The surface that this nanobody covers on the SnoaL-like domain protein from Gimesia aquarii is largely hydrophobic. Aromatic and aliphatic side chains from strands, helices and loops make up much of it, with a few charged residues among them.

Target sequence: MTNRDLTLCFIERFCAGDVEGLVSILAENLQFRGPFHQFESREGYLTCLRHDPPVPSQFQVVSITESEDQVAVFFEYQKSNESVLIAQLFKCFDNQITEILLVFDGRGFVPD

Starting nanobody sequence: EVQLVESGGGLVQAGGSLRLSCVASGISVATDQLAWYRQPPGNERDWVATILNFLRFYADSVKGRFTVSRDNAKNTLYLQMNSLEPEDTATYYCWDHDNKIWGQGTLVTVSS

Folding the sequences together gives this model.
């Protein structure tokens, strides 16, 4: 499985709400960084998702770029009349994701 | 009919914690863009936090102290408030952005 395929698998399973389907593709020592949460293990990340699983949703990949052990993905999360642009940077090793950096534009969700 | 009913407010000493609930009917907390606002006595309503599916946003004044969450099975939105300060004294409101509906509010009083 290529690093590109691995990260697309992550996004597909995440957006489908398939939290248990993420176990095999995440490294035990996963490092996750987002705007409001950080996790230093797969179990920490998955425990969070199990308590508040993603609701199944549609997404559209805007761009995906791979270099060495990293994959950068830009995708749109679809909600009815709106979409949210999300960027994630993945690091991969030995057919597992070892790092995830999550970035998104929060301006539409913060009142002026 | 859409309804949002807040509860869990009360009197708490500075440094304490409190968990607010917003029970929703007629909408889904899993899919709607929901928010917490607060109105300090004699002041305008201020944004506190927003939740949309897997996305979470916080006002700078509450980052690291407050956490928004939900229980989709109970159709309930939560606000966990830690390290409370007297400046957090306000009536707290639940807001459904999709339907433009407010809850009735729940009063939080933080004493020094």
């Amino acid at each position: 499985m290529t690093n590109r395929d691995l990260t697309l698998c992550f996004i597909e399973r995440f957006c489908a709400g398939d939290v248990e389907g993420l176990v095999s593709i995440l490294a035990e020592n996963l490092q996750f960084r987002g705007p409001f949460h950080q996790f230093e293990s797969r179990e920490g990340y998955l425990t969070c998702l199990r308590h508040d699983p993603p609701v199944p949703s549609q997404f559209q990949v805007v761009s995906i770029t791979e270099s060495e052990d990293q994959v950068a993905v830009f995708f749109e999360y679809q909600k009815s009349n709106e979409s949210v642009l999300i960027a994630q940077l993945f690091k991969c090793f030995d057919n597992q994701i070892t790092e995830i950096l999550l970035v998104f534009d929060g301006r539409g969700f913060v009142p002026d | 009919e859409v309804q949002l009913v807040e509860s869990g407010g009360g009197l708490v000493q500075a440094g304490g914690s409190l968990r607010l609930s917003c029970v929703a009917s007629g909408i889904s907390v899993a899919t709607d863009q929901l928010a917490w606002y607060r109105q300090p006595p004699g002041n305008e309503r201020d944004w506190v936090a927003t939740i949309l599916n897997f996305l979470r946003f916080y006002a700078d004044s509450v980052k690291g102290r407050f956490t928004v969450s939900r229980d989709n099975a109970k159709n309930t939105l939560y606000l966990q408030m830690n390290s409370l300060e007297p400046e957090d004294t306000a009536t707290y409101y639940c807001w459904d952005h999709d339907n433009k509906i407010w809850g009735q509010g729940t009063l939080v009083t933080v004493s020094s």

Residues are numbered sequentially along each chain, without an antibody numbering scheme. All structures and binding outcomes here are computed predictions, and none has been measured.

In the starting model, CDR2 supplies most of the interface. Binder Leu52, Phe54, Leu55 and Phe57 lie against mostly nonpolar target residues, while binder Arg56, Arg70 and Asp98 form salt bridges. Each design is built on and compared with the incumbent, the best design so far.

The first design, p.Ala30Val/p.Leu55Met/p.Tyr58His, is disfavored by the calculation. In the incumbent, binder Ala30 grazes target Val55, Leu55 rests on target Val84 and Phe104, and Tyr58 meets target Phe36. The variant has no reliable pose, so the loss cannot be traced to any one swap.

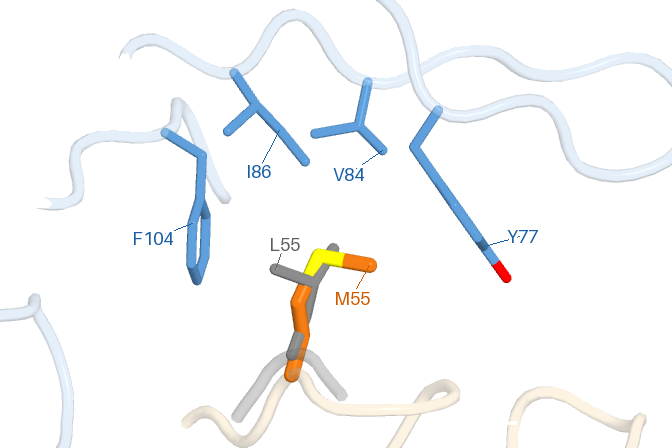
The p.Leu55Met swap beside target Tyr77, Val84, Ile86 and Phe104, with the old side chain gray, the new one orange and target residues blue. In every panel, a dashed line is a polar contact in that particular model; a bond that most other predictions lack is treated as absent in the text.

The calculation strongly disfavors p.Leu55Thr. Threonine is shorter than leucine, branches nearer the backbone and carries a hydroxyl, so it probably covers target Val84 and Phe104 poorly. This is an inference from the old contacts, since the variant cannot be placed with confidence.

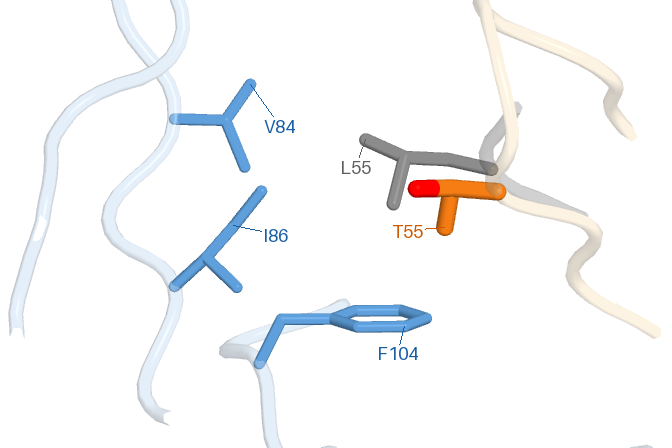
The p.Leu55Thr swap, laid onto the earlier pose, near target Val84, Ile86 and Phe104.

The swap p.Arg56Lys is favored, and this design becomes the incumbent. Both arginine and lysine form a salt bridge with target Asp52, so the contacts do not explain the preference.

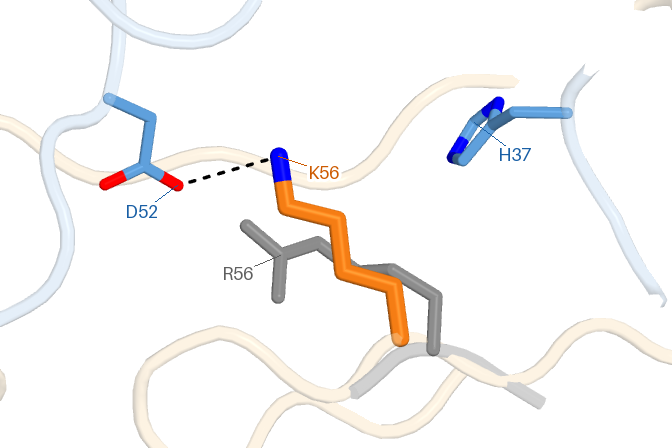
The p.Arg56Lys swap near target His37 and Asp52.

Next, p.Leu52Phe/p.Lys56Arg/p.Phe57Asp is strongly disfavored and yields no dependable pose. Binder Leu52 had touched target Tyr77, Lys79 and Phe109, and binder Phe57 had lain among target Phe36, Phe104, Gly106 and Phe109. A carboxylate is plausibly costly in that aromatic setting, although extra bulk at position 52 and the return to arginine may contribute.

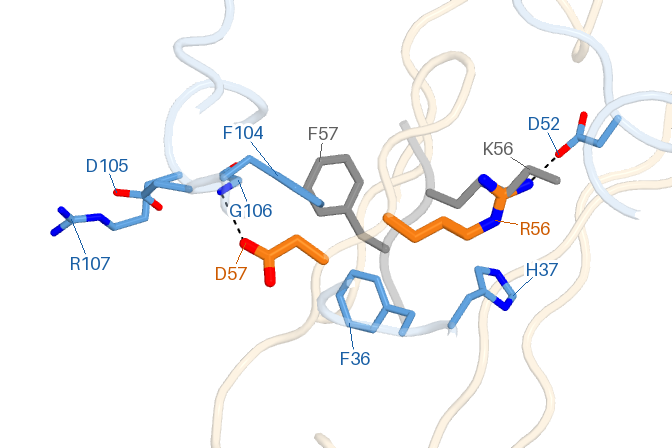
The p.Phe57Asp and p.Lys56Arg swaps with target Phe36, His37, Asp52 and Phe104.

In CDR1, p.Ala30Leu is disfavored. Alanine already contacts target Val55 in the incumbent, and the larger leucine finds no new partner. The contacts offer no clear reason for the penalty.

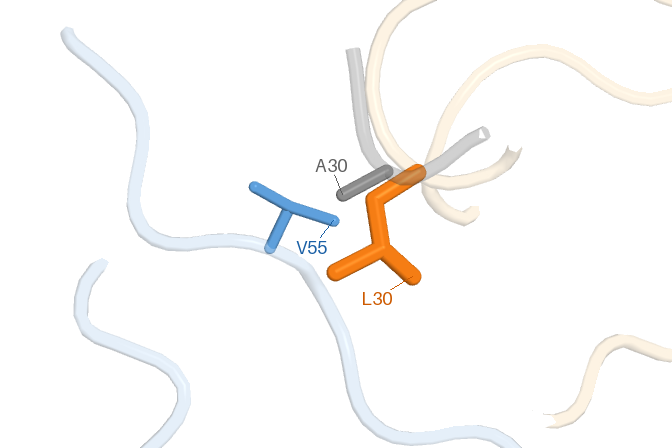
The p.Ala30Leu swap beside target Val55.

The design p.Phe54Tyr is strongly disfavored by the calculation. Binder Phe54 sits in a pocket formed by target Phe14, Pro54, Tyr77 and Ile86. The variant has no trustworthy pose, but its added hydroxyl may have to shed water there without gaining a hydrogen bond.

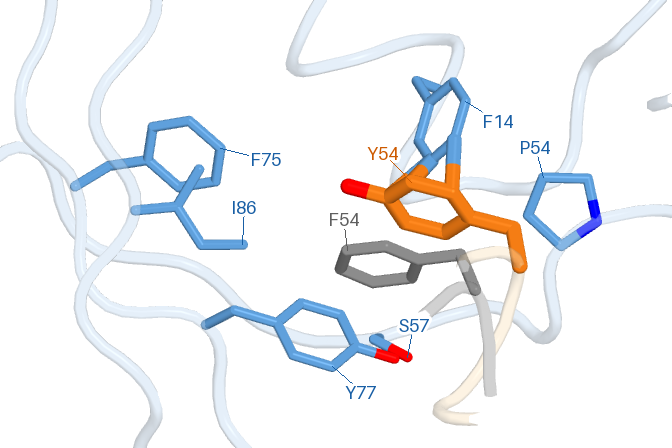
The p.Phe54Tyr swap among target Phe14, Pro54, Phe75, Tyr77 and Ile86.

With p.Asn53Ser, the design is strongly disfavored and its placement uncertain. Binder Asn53 lies against target Val55 and Tyr77, hydrogen bonding to the valine's backbone and to the tyrosine. Serine is also polar, but probably cannot reproduce the reach and geometry of the amide.

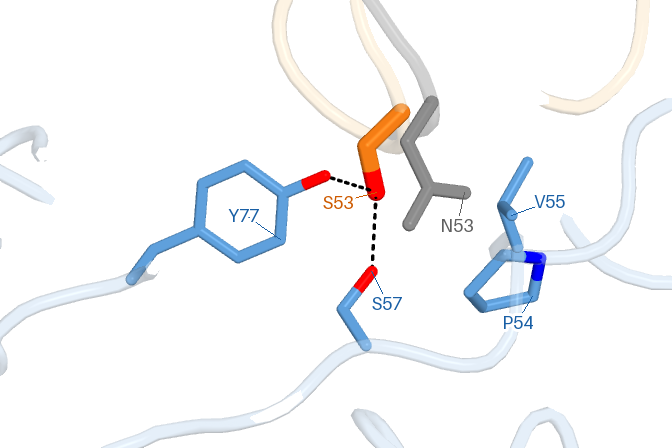
The p.Asn53Ser swap with target Pro54, Val55, Ser57 and Tyr77.

The calculation disfavors p.Ala30Ser/p.Lys56Arg/p.Tyr58Phe. Binder Ser30 only brushes target Val55, Arg56 keeps the bridge to target Asp52 while adding contact with His37, and Phe58 stays on target Phe36. Looser packing at position 30 or reversal of the favored lysine swap could account for the result, but neither is isolated here.

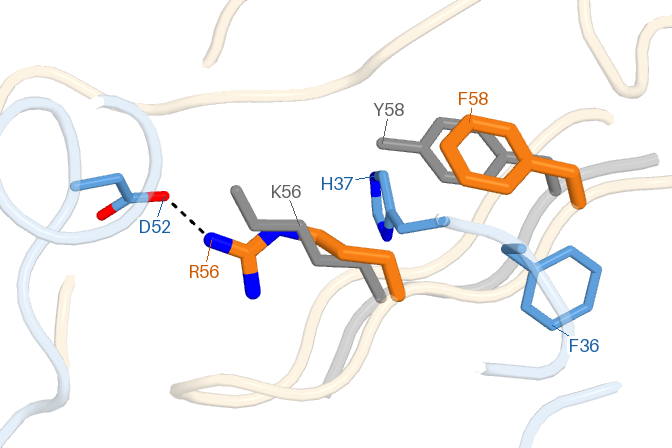
The p.Lys56Arg and p.Tyr58Phe swaps near target Phe36, His37 and Asp52.

The combination p.Thr31Ser/p.Asn53Leu/p.Phe57Tyr is strongly disfavored, with no reliable pose. Binder Thr31 had only glancing contact with target Lys79, whereas positions 53 and 57 are well within the interface. Leucine's side chain cannot hydrogen bond as asparagine's does, which makes it a plausible but unproven cause.

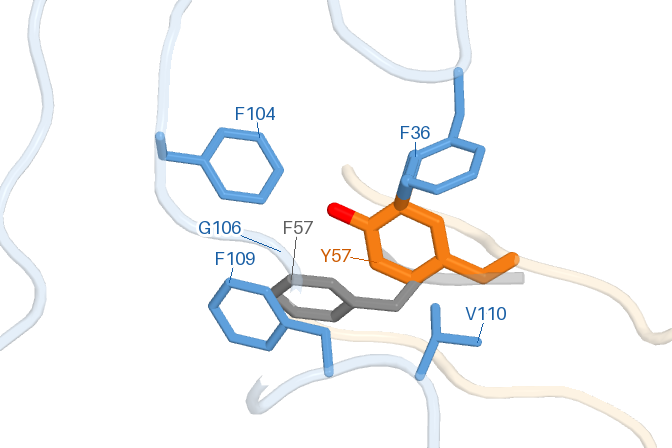
The p.Phe57Tyr swap among target Phe36, Phe104, Gly106, Phe109 and Val110.

The design p.Gln33Ile/p.Phe54Trp/p.Lys56Arg is disfavored. Binder Ile33 keeps target Phe109 and also reaches Lys79 and Glu82, binder His97 gains a hydrogen bond to that glutamate, and Arg56 retains the salt bridge. However, binder Trp54 lacks the old contact with target Tyr77, and binder Phe57 loses target Phe36. The lost aromatic packing may outweigh the gains.

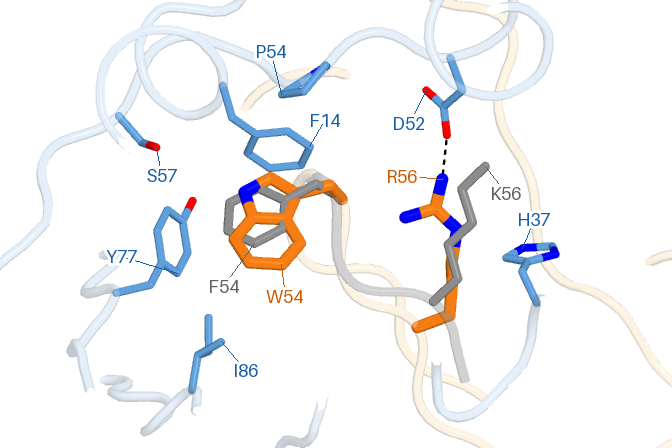
The p.Phe54Trp and p.Lys56Arg swaps with target Phe14, Asp52, Pro54, Tyr77 and Ile86.

The calculation strongly disfavors p.Gln33Ile/p.Phe57Tyr/p.His97Asn. In the incumbent, binder Gln33 and Phe57 both touch target Phe109, while binder His97 has no consistent partner. Changing both neighbors of Phe109 may disturb their fit, but without a dependable pose the cause remains open.

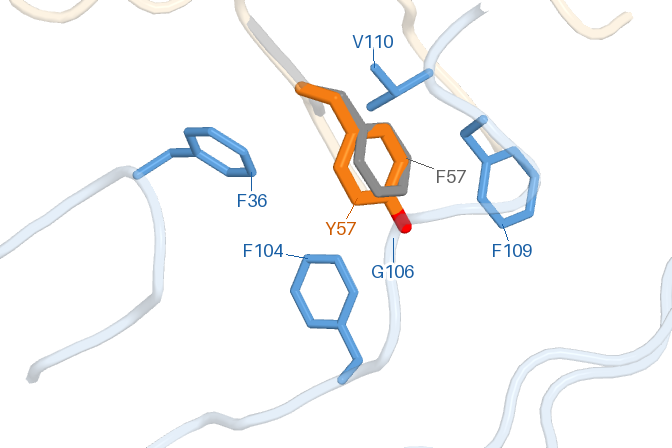
The p.Phe57Tyr swap, laid onto the earlier pose, with target Phe36, Phe104, Phe109 and Val110.

In CDR3, p.His97Arg is about neutral and is not carried forward. Arginine forms a salt bridge with target Glu82 where histidine had no lasting contact. The costs of desolvating the charges and ordering a flexible side chain may cancel the attraction.

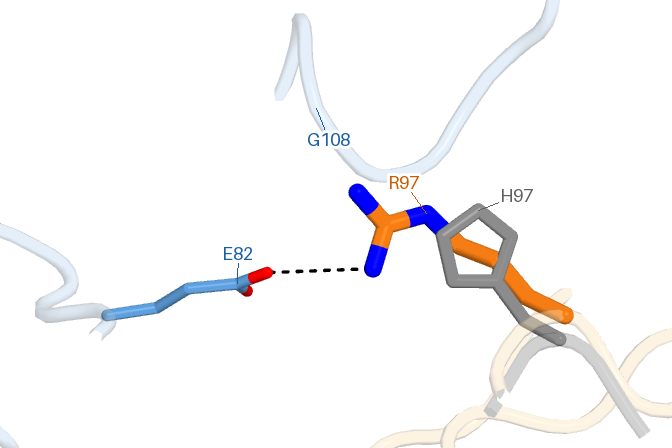
The p.His97Arg swap near target Glu82 and Gly108.

The swap p.Asp32Glu is neither favored nor disfavored, so the incumbent stays. Binder Asp32 scarcely reaches target Lys79, and glutamate makes no persistent contact, suggesting that little is at stake in this exchange.

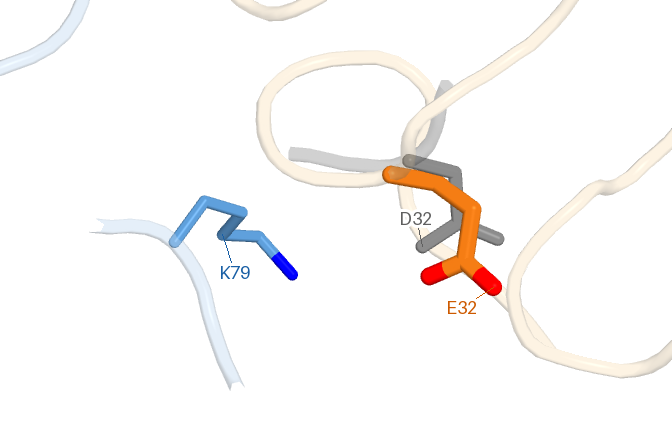
The p.Asp32Glu swap beside target Lys79.

The design p.Asp32Glu/p.Asn53Trp/p.Tyr58His is strongly disfavored and cannot be placed reliably. Because the glutamate was neutral alone, suspicion falls on the other swaps. Tryptophan is unlikely to preserve asparagine's hydrogen bonds to target Val55 and Tyr77, and histidine offers target Phe36 a smaller, more polar ring.

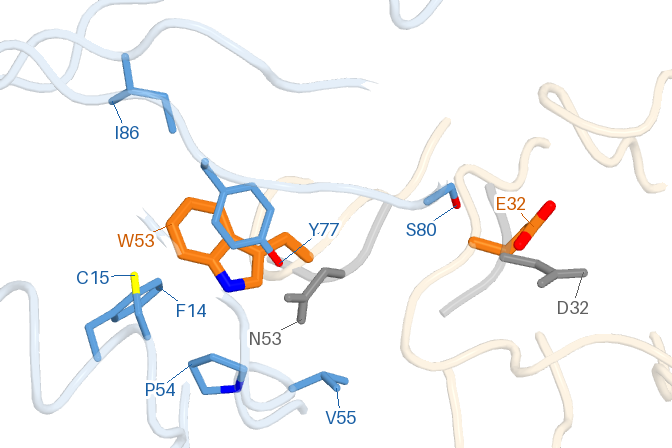
The p.Asn53Trp and p.Asp32Glu swaps with target Phe14, Pro54, Val55 and Tyr77.

The calculation strongly disfavors p.Ala30Leu/p.Leu55Val/p.His97Gly, which has no convincing pose. Leucine at binder position 30 was already disfavored alone. Valine, like threonine, is short and branches early, so it may fail to span target Val84 and Phe104, while glycine could loosen CDR3.

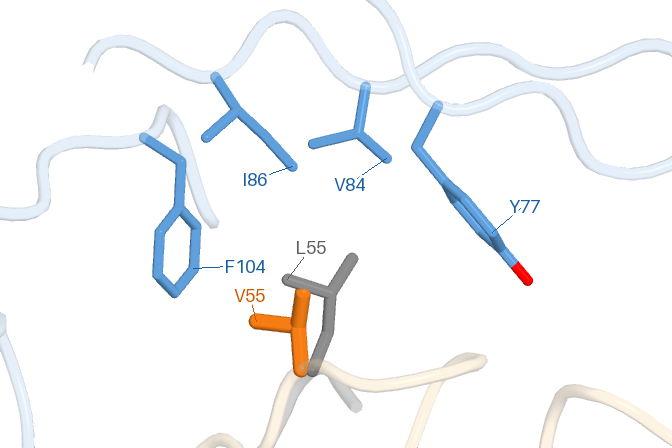
The p.Leu55Val swap, laid onto the earlier pose, near target Tyr77, Val84, Ile86 and Phe104.

The combination p.Phe54Trp/p.Lys56Arg/p.Phe57Tyr is strongly favored and becomes the incumbent. Binder Trp54 keeps target Phe14, Pro54, Tyr77 and Ile86 and extends to Leu102. Binder Tyr57 retains the phenylalanine's partners and adds target Val110, while binder Arg56 bridges to target Asp52 and leans on His37. Framework Trp47 also gains a hydrogen bond to the backbone of target Phe109.

Each of these swaps has appeared in a disfavored design, and none can take sole credit. The two enlarged aromatic side chains may fill the surface well together when their neighbors, including binder Gln33 and Asn53, are left intact.

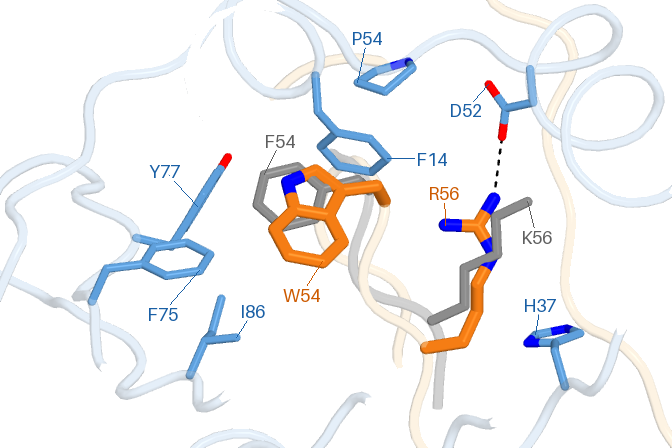
The p.Phe54Trp and p.Lys56Arg swaps among target Phe14, His37, Asp52, Phe75, Tyr77 and Ile86.

This last design is the best overall and is strongly favored over the start, although its predicted interface is only moderately confident. With position 56 back to arginine, its net change is p.Phe54Trp/p.Phe57Tyr.

Final nanobody sequence: EVQLVESGGGLVQAGGSLRLSCVASGISVATDQLAWYRQPPGNERDWVATILNWLRYYADSVKGRFTVSRDNAKNTLYLQMNSLEPEDTATYYCWDHDNKIWGQGTLVTVSS

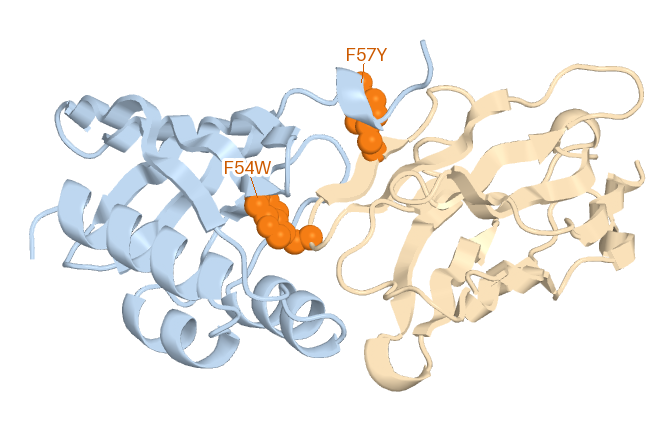
The whole final complex, with the target pale blue, the binder pale orange and side chains that differ from the start as orange spheres.

Against this target, the predictions favor a binder whose CDR2 carries the interface, with Asn53 for hydrogen bonding, Leu55 to cover the hydrophobic strands, and large aromatics at 54 and 57, best as tryptophan and tyrosine together. Positive side chains at binder positions 56 and 70 face target Asp52, and binder Asp98 pairs with target Lys79. Binder Gln33, Tyr37, Trp47, Thr50 and Leu52 hold the target segment from Gly108 to Pro111.

The predictions argue against replacing binder Asn53, shortening Leu55, or placing tyrosine at 54 or leucine at 30, and less directly against a negative charge at 57. An extra salt bridge from position 97 brings no predicted benefit. What they favor most is fuller aromatic packing that preserves the existing hydrogen bonds.